Minibinder design against a host attachment protein from Alphaproteobacteria

Target sequence: MSETIPHNALIVVADGAKAVLLRNTGRNGEIALREESHLSPRNLAEEGPSGSRPEDQTPRQTDEATFAKQLAQHLFTMHERQAFEALVLAADPQTLGQMRSVMHKTVEASIIRTLPKDLTNHSTQELEKVLAK

Starting binder: MEEEKKIIKILKEMIKIVYIIKRILDRIIKELQKSGKNKELEEEFYDLLDFFQMIHELLEKELDKAERRLREKEREEKKKKKN

Modelled complex:
């Protein structure tokens, strides 16, 4: 049983449209989460390898796939800056699959737990309870 | 713009310094945990580590902002040259 989430682990909670990044401030095996940032397609659009899109291309499903890949790139940038060593990743299965299809191997190696659920509507306290189980 | 490039360089160097500080604090905390005898000091170093974690997060946000501003300025310069 992998039971311990380390101090300063990054917790990413995402769906196809948004993500919440939280930091575990808990000490000595405790879980205490603090929101670090909120990410959306708007604030990630300029980080992707392609910053431009063909005109009149706005299908919802295309935007969700693009967000998942942008989020994966954002995590790689954070990892290259030494912003986390341990990662907990919670997202619906479709978003997870899209992220992992392009995720850099160093970020993948940092994942200590995956939760295939959309938890984006959970409060911080609810997330703490989920991760403590 | 050269001003944005200078800001980005400074922020990257500050992140490196903060990372070094965090690594040292983490090592100190681990040594204190081995002995188990000075819990109060251990908590004080955890507080300091958490302080530098917050600084790291702030620097990352400022670096992201600065990089976005640089890309936008570069895009605007390309549009002007296309004319």
């Amino acid at each position: 049983m992998s039971e311990t989430i380390p101090h300063n682990a990054l917790i990413v909670v995402a769906d196809g449209a948004k993500a919440v990044l939280l930091r575990n401030t808990g000490r000595n095996g405790e879980i205490a989460l603090r929101e670090e940032s909120h990410l959306s397609p708007r604030n990630l659009a300029e980080e992707g390898p392609s910053g431009s899109r063909p005109e009149d291309q706005t299908p919802r499903q295309t935007d969700e796939a693009t967000f998942a890949k942008q989020l994966a790139q954002h995590l790689f940038t954070m990892h290259e800056r030494q912003a986390f060593e341990a990662l907990v990743l919670a997202a619906d299965p479709q978003t997870l699959g899209q992220m992992r299809s392009v995720m850099h191997k160093t970020v993948e190696a940092s994942i200590i737990r995956t939760l295939p659920k959309d938890l984006t509507n959970h409060s911080t306290q609810e997330l703490e309870k989920v991760l403590a189980k | 713009m050269e001003e944005e490039k200078k800001i980005i360089k400074i922020l990257k160097e500050m992140i490196k310094i903060v990372y070094i500080i965090k690594r040292i604090l983490d090592r100190i905390i681990k040594e204190l945990q081995k002995s188990g005898k000075n819990k109060e000091l251990e908590e004080e170093f955890y507080d300091l580590l958490d302080f530098f974690q917050m600084i790291h997060e702030l620097l990352e946000k400022e670096l992201d902002k600065a990089e976005r501003r640089l890309r936008e300025k570069e895009r605007e310069e390309k549009k002007k040259k296309k004319n």

Every structure and outcome described here was computed, and none was measured.

Round 1. With the replacement R68L, predicted affinity stayed flat. R68, on the binder's second helix, had rested against target E46, which the leucine only grazed. That contact seemed to matter little, and the starting design remained the running best.

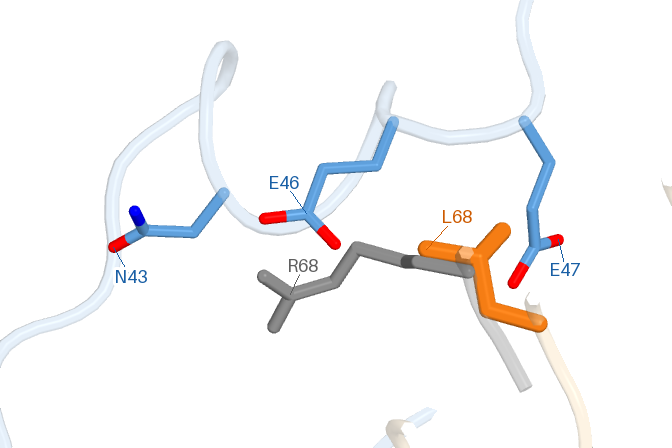
R68L near target N43, E46 and E47, with the old side chain in gray, the new one in orange and target residues in blue. These views use one predicted model apiece and draw its polar contacts as dashes; the text goes by what most predictions agree on, which may be fewer bonds.

Round 2. The consequence of E60V was an improvement in predicted binding. E60, on helix 2, had both lain against target R81 and formed a salt bridge with it; valine kept only the packing. Binder D64 and E67 already paired with R81, so the lost bridge may have been redundant, and a small nonpolar group may have suited the arginine's hydrocarbon stem. Elsewhere, binder E42 gained a hydrogen bond to target N28, and binder R68 settled against target E47. E60V was carried forward.

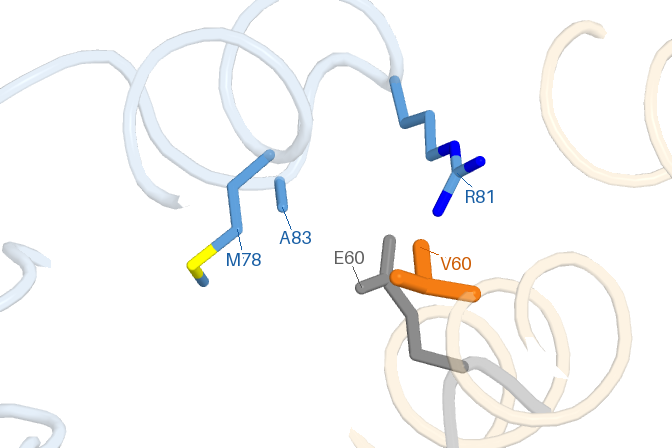
E60V with target M78, R81 and A83.

Round 3. According to the prediction, Y46W left binding essentially unaffected. Tryptophan lay against target H7 and R27 just as the helix 2 tyrosine had, suggesting that either large aromatic ring could serve there. The tyrosine was retained.

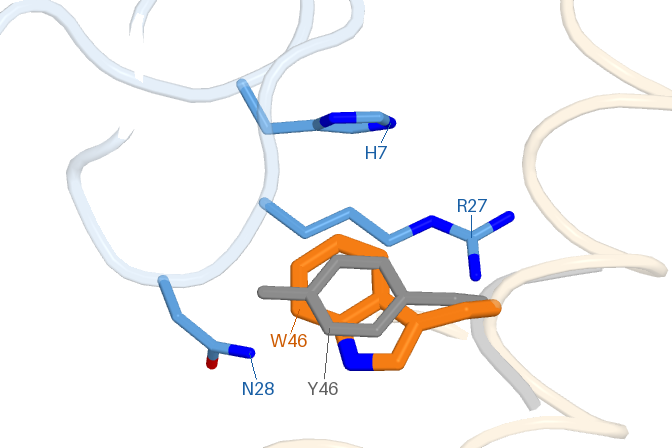
Y46W with target H7, R27 and N28.

Round 4. Relative to the running best, H56Q was predicted to bind worse. H56, on helix 2, had hydrogen-bonded to the backbone of target R81 and Q82 and packed against Q82. Glutamine kept only the bond to Q82, so it probably lacked the fit of the flat imidazole ring. It was discarded.

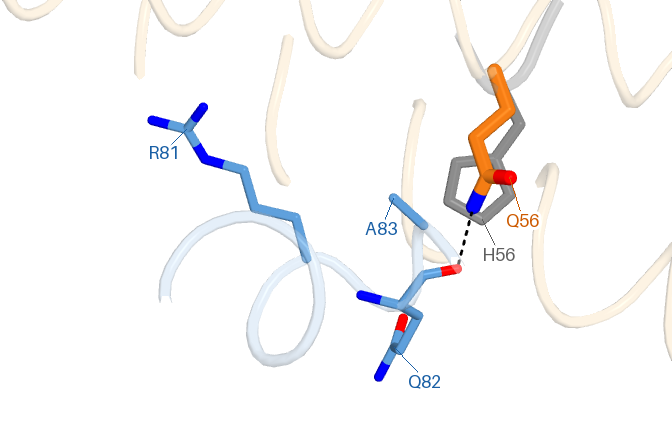
H56Q with target R81, Q82 and A83.

Round 5. Predicted affinity after E72D was about the same. Neither acid at this helix 2 position made lasting contact with the target. The bond from binder E42 to target N28 and the salt bridge from binder R68 to target E47 disappeared at little apparent cost. E72 stayed.

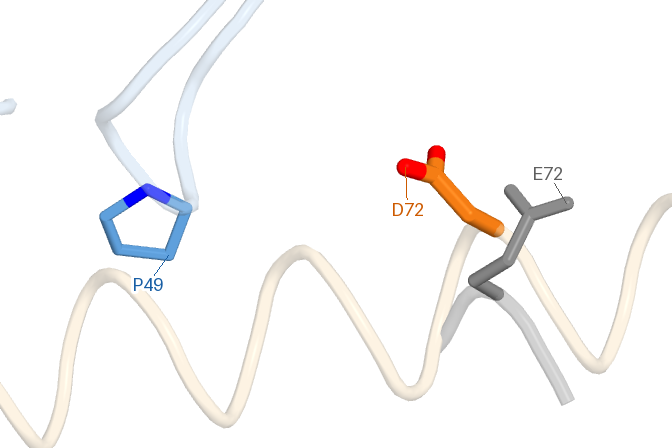
E72D with target P49.

Round 6. For E42T, computed affinity was level with the running best. The shorter threonine gave up the hydrogen bond from this helix 2 position to target N28 and found no other partner. The bond appeared dispensable, but the replacement offered no gain and was dropped.

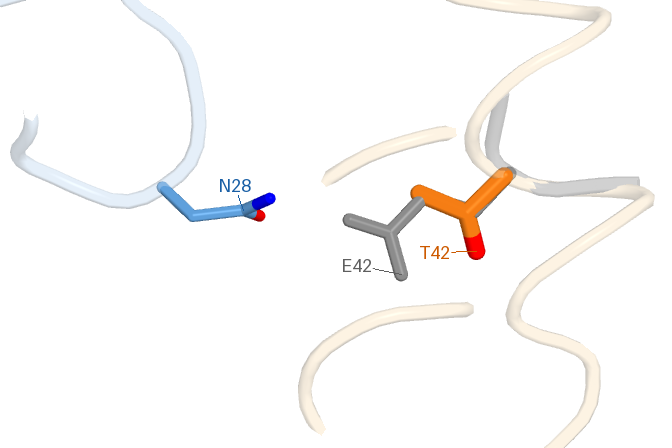
E42T with target N28.

Round 7. The paired replacements M54I/E57W worsened predicted binding. Both sat on helix 2, facing target strands. M54 had packed against target R34, a contact isoleucine lost. E57 had formed salt bridges with target R23 and R34, whereas tryptophan merely kept the packing against target E36. Either loss could have contributed, and neither replacement was kept.

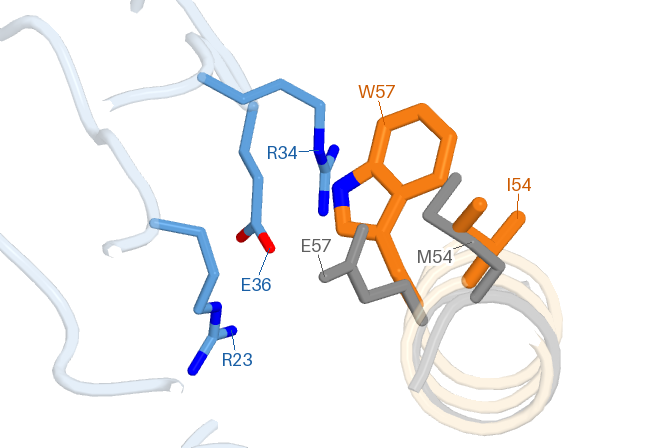
M54I/E57W with target R23, R34 and E36.

Round 8. As modelled, Q53Y greatly decreased binding. Both the helix 2 glutamine and the tyrosine touched target N8, and the contacts did not explain so large a drop. A bulky, rigid ring may have fitted poorly where a flexible amide had sat. Q53 stayed.

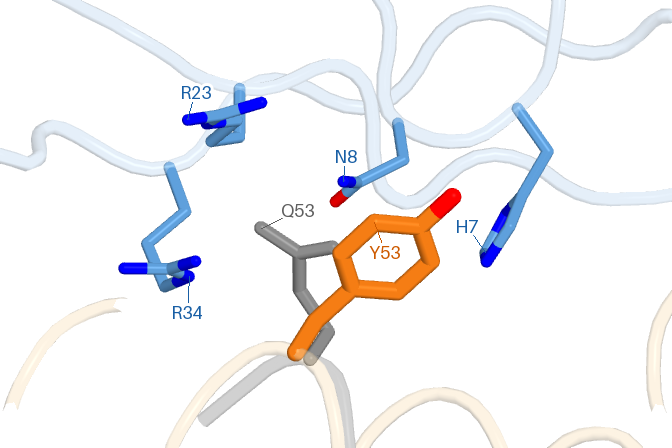
Q53Y with target H7, N8, R23 and R34.

Round 9. Against the running best, Y46A/D47F was expected to bind far worse. Alanine lost the tyrosine's contact with target H7 and hardly reached R27, while phenylalanine gave up the salt bridge from binder D47 to R27. Binder E43 also lost its bridge to R27, and binder Q33 and E42 their bonds to target N28. The hold on this target loop seemed to loosen broadly, though the two replacements could not be separated. Both were rejected.

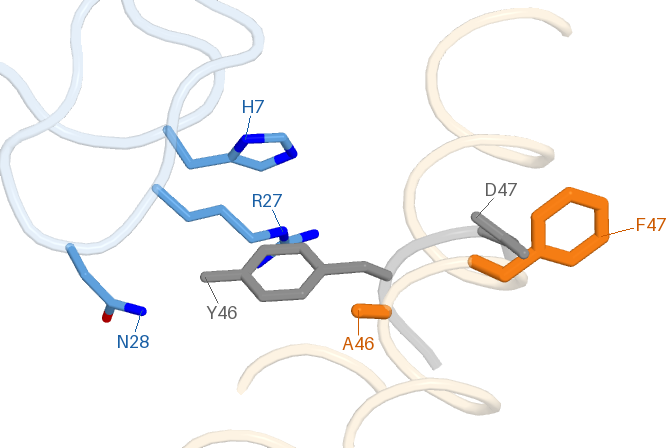
Y46A/D47F with target H7, R27 and N28.

Round 10. Computed affinity after Y46H/E72A was much reduced. Histidine still met target H7 and R27, and binder position 72 remained without a target partner, so the contacts offered little explanation. The smaller, more polar ring was the likelier cause, although alanine's effect was not isolated. The running best stood.

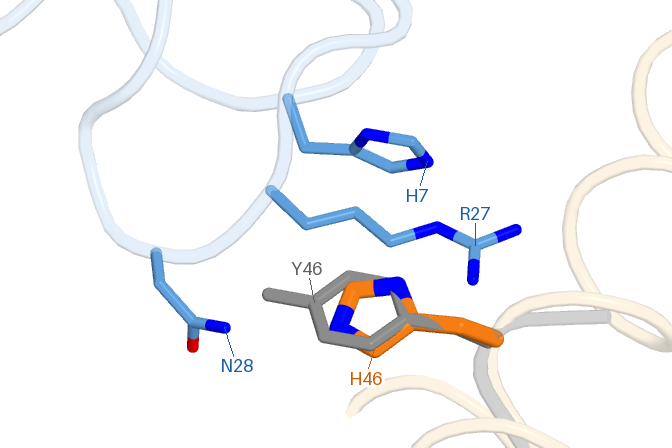
Y46H with target H7, R27 and N28.

Round 11. With E57W alone, predicted affinity went down. As in round 7, tryptophan lay against target E36 without the salt bridges to target R23 and R34. This replacement was therefore enough for a loss without M54I, suggesting that the bridges outweighed any repulsion between binder E57 and target E36. It was not adopted.

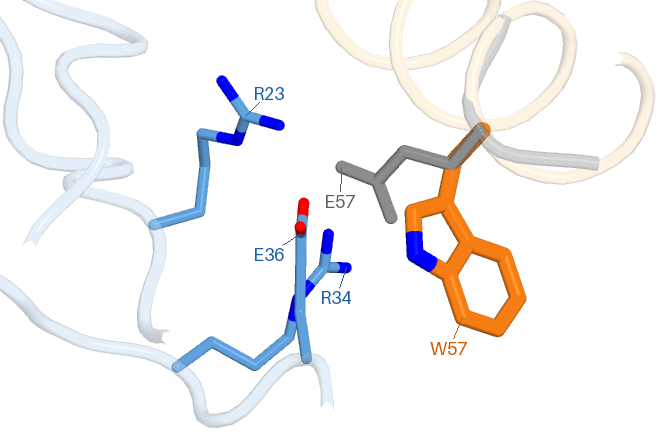
E57W with target R23, R34 and E36.

Round 12. The effect of K16F/E57K was weaker predicted binding. K16, on helix 1, had no regular target contact, and phenylalanine only brushed target Q82. Lysine at 57 paired with target E36 but surrendered the bridges to target R23 and R34. That was probably a poor trade, placing a positive charge beside arginines, though K16F may have contributed. Both were discarded.

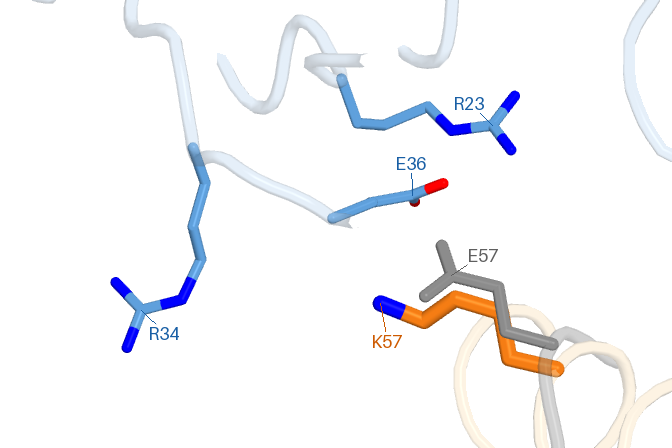
E57K with target R23, R34 and E36.

Round 13. According to the prediction, K12D/D64F increased binding. K12, on helix 1, had lacked a target partner, whereas aspartate formed a salt bridge with target R81. D64, on helix 2, had bridged to R81 but sat near the like-charged target E47; phenylalanine instead packed against H74, T77 and M78 on a target helix. Binder I15 also came to rest on R81. The pair plausibly added nonpolar contact and removed a repulsion while supplying R81 with another acid. Neither replacement was tried alone, and both were carried forward.

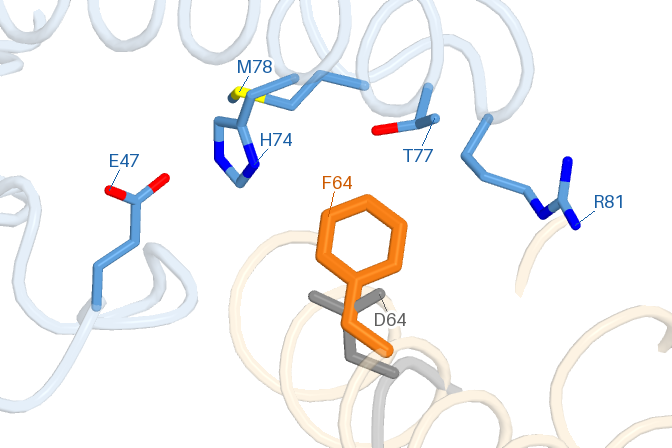
D64F with target E47, H74, T77, M78 and R81.

Round 14. Compared with the new running best, R68K was predicted to bind about the same. Binder R68 no longer had a stable target contact, and lysine picked one up with target E46. As in round 1, touching E46 seemed to count for little, and R68 stayed.

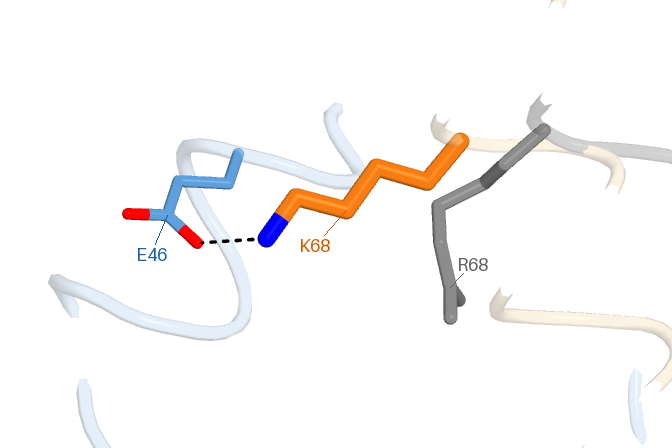
R68K with target E46.

Round 15. Modelled affinity after H56A/E67N fell sharply. Alanine lost the histidine's hydrogen bond to the backbone of target R81 and its packing on Q82. Asparagine, further along helix 2, lost the salt bridge from E67 to R81. Binder M54 also left target R34. Stripping both partners from R81 probably explained much of the drop, in unknown shares, and the pair was rejected.

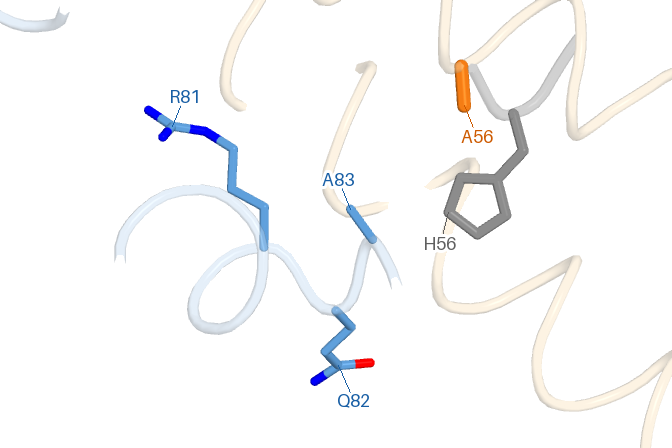
H56A with target R81, Q82 and A83.

Round 16. For Y46D, predicted affinity was far lower. Aspartate touched target R27 and gained a salt bridge and a backbone hydrogen bond with it, but lost target H7. Binder E43 lost its own bridge to R27, and binder Q33 its bond to target N28. With binder E43, D47 and D50 already around R27, another acid was apparently no substitute for a broad aromatic surface. Y46 stayed.

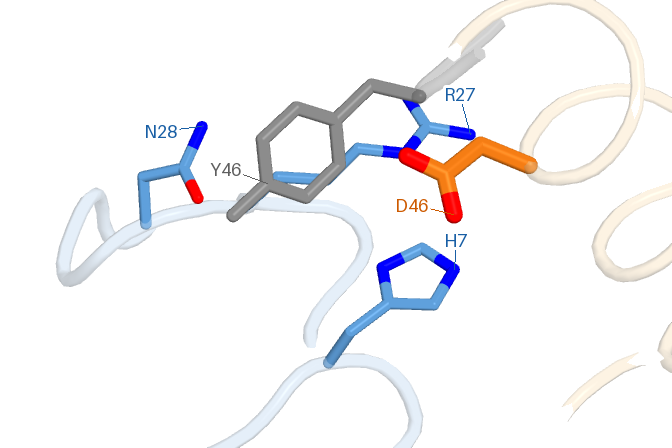
Y46D with target H7, R27 and N28.

Round 17. Under E57D/E67D, predicted binding worsened greatly. Both replacements preserved charge but shortened the side chain. D57 still bridged target R23 and R34 and remained near E36, though no longer packed against it, while D67 failed to reach target R81. Binder M54 again lost target R34. Reach therefore seemed to matter at one or both positions, and the glutamates were retained.

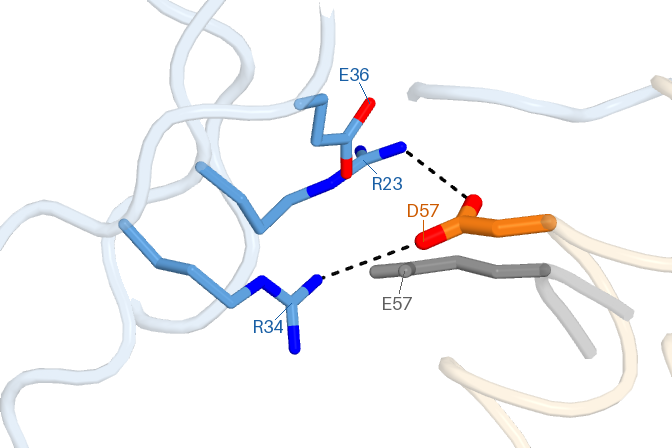
E57D with target R23, R34 and E36.

Round 18. As modelled, Y46N/F64H decreased binding severely. Y46 had packed against target H7 and R27, and F64 against target H74, T77 and M78. With smaller, more polar residues at both sites, the binder could not be placed reliably, so no new contacts could be read and neither replacement could be singled out. Both were dropped.

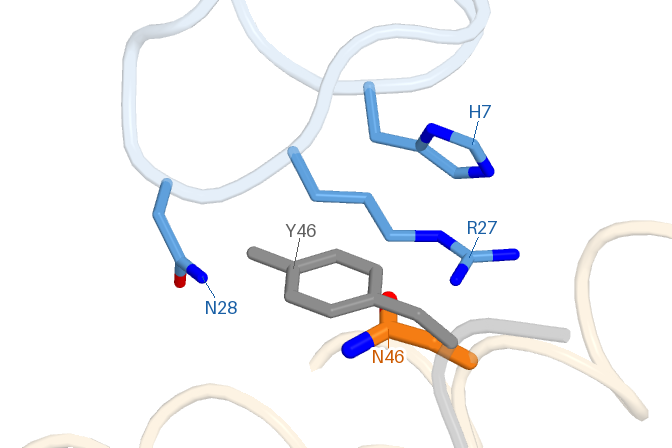
Y46N with target H7, R27 and N28.

Round 19. Relative to the running best, binder R23K was expected to bind much the same. The helix 1 arginine had only skimmed target E85, whereas lysine formed a salt bridge with it. The bridge brought no evident gain, perhaps because it was exposed to water, and the arginine stayed.

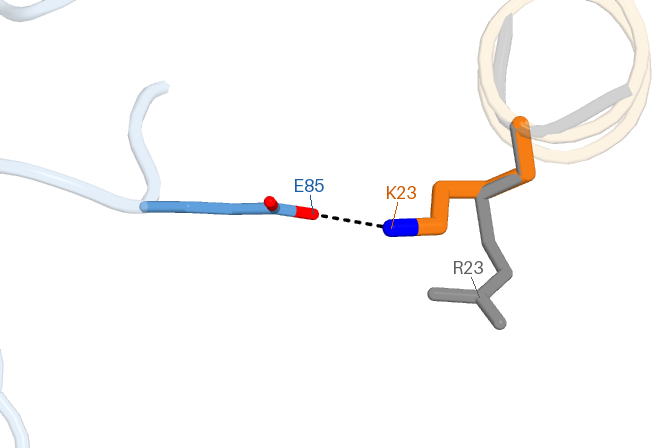
Binder R23K with target E85.

The best design overall came from round 13 and carried K12D/E60V/D64F. It was predicted to bind far better than the start, with a confidently modelled interface.

Final binder: MEEEKKIIKILDEMIKIVYIIKRILDRIIKELQKSGKNKELEEEFYDLLDFFQMIHELLVKELFKAERRLREKEREEKKKKKN

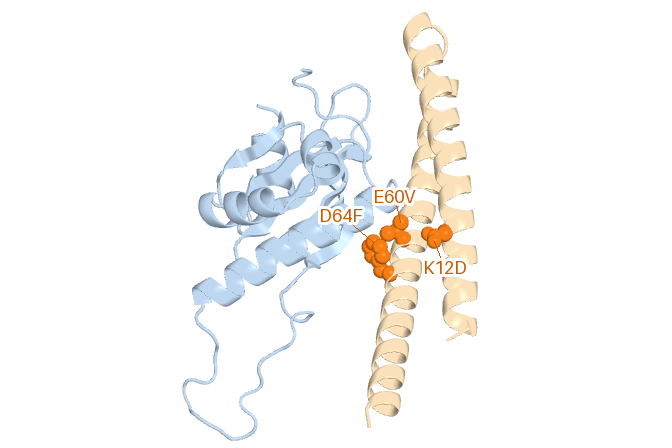
The final complex, with the target in pale blue, the binder in pale orange and the side chains that differ from the start as orange spheres.

The predictions favored an interface carried mainly by binder helix 2. At the target's H7 and R27, they favored a large aromatic residue at binder position 46, tyrosine or tryptophan, with binder E43, D47 and D50 pairing with R27. In the middle, they favored glutamine over tyrosine at 53, against target N8, and glutamate at 57, facing target R23 and R34. Around target R81, they favored histidine at 56 and glutamate at 67, along with the combination of aspartate at 12 and phenylalanine at 64, whose ring covered target H74, T77 and M78. Valine was preferred to glutamate at 60, although it kept no steady target contact in the final complex.

Designs fared worse in the predictions when they had a smaller residue at 46, lost the histidine at 56, removed the negative charge at 57, or shortened 57 and 67 together. The replacements tried singly at binder positions 23, 42, 68 and 72 made little difference, even when they added a contact.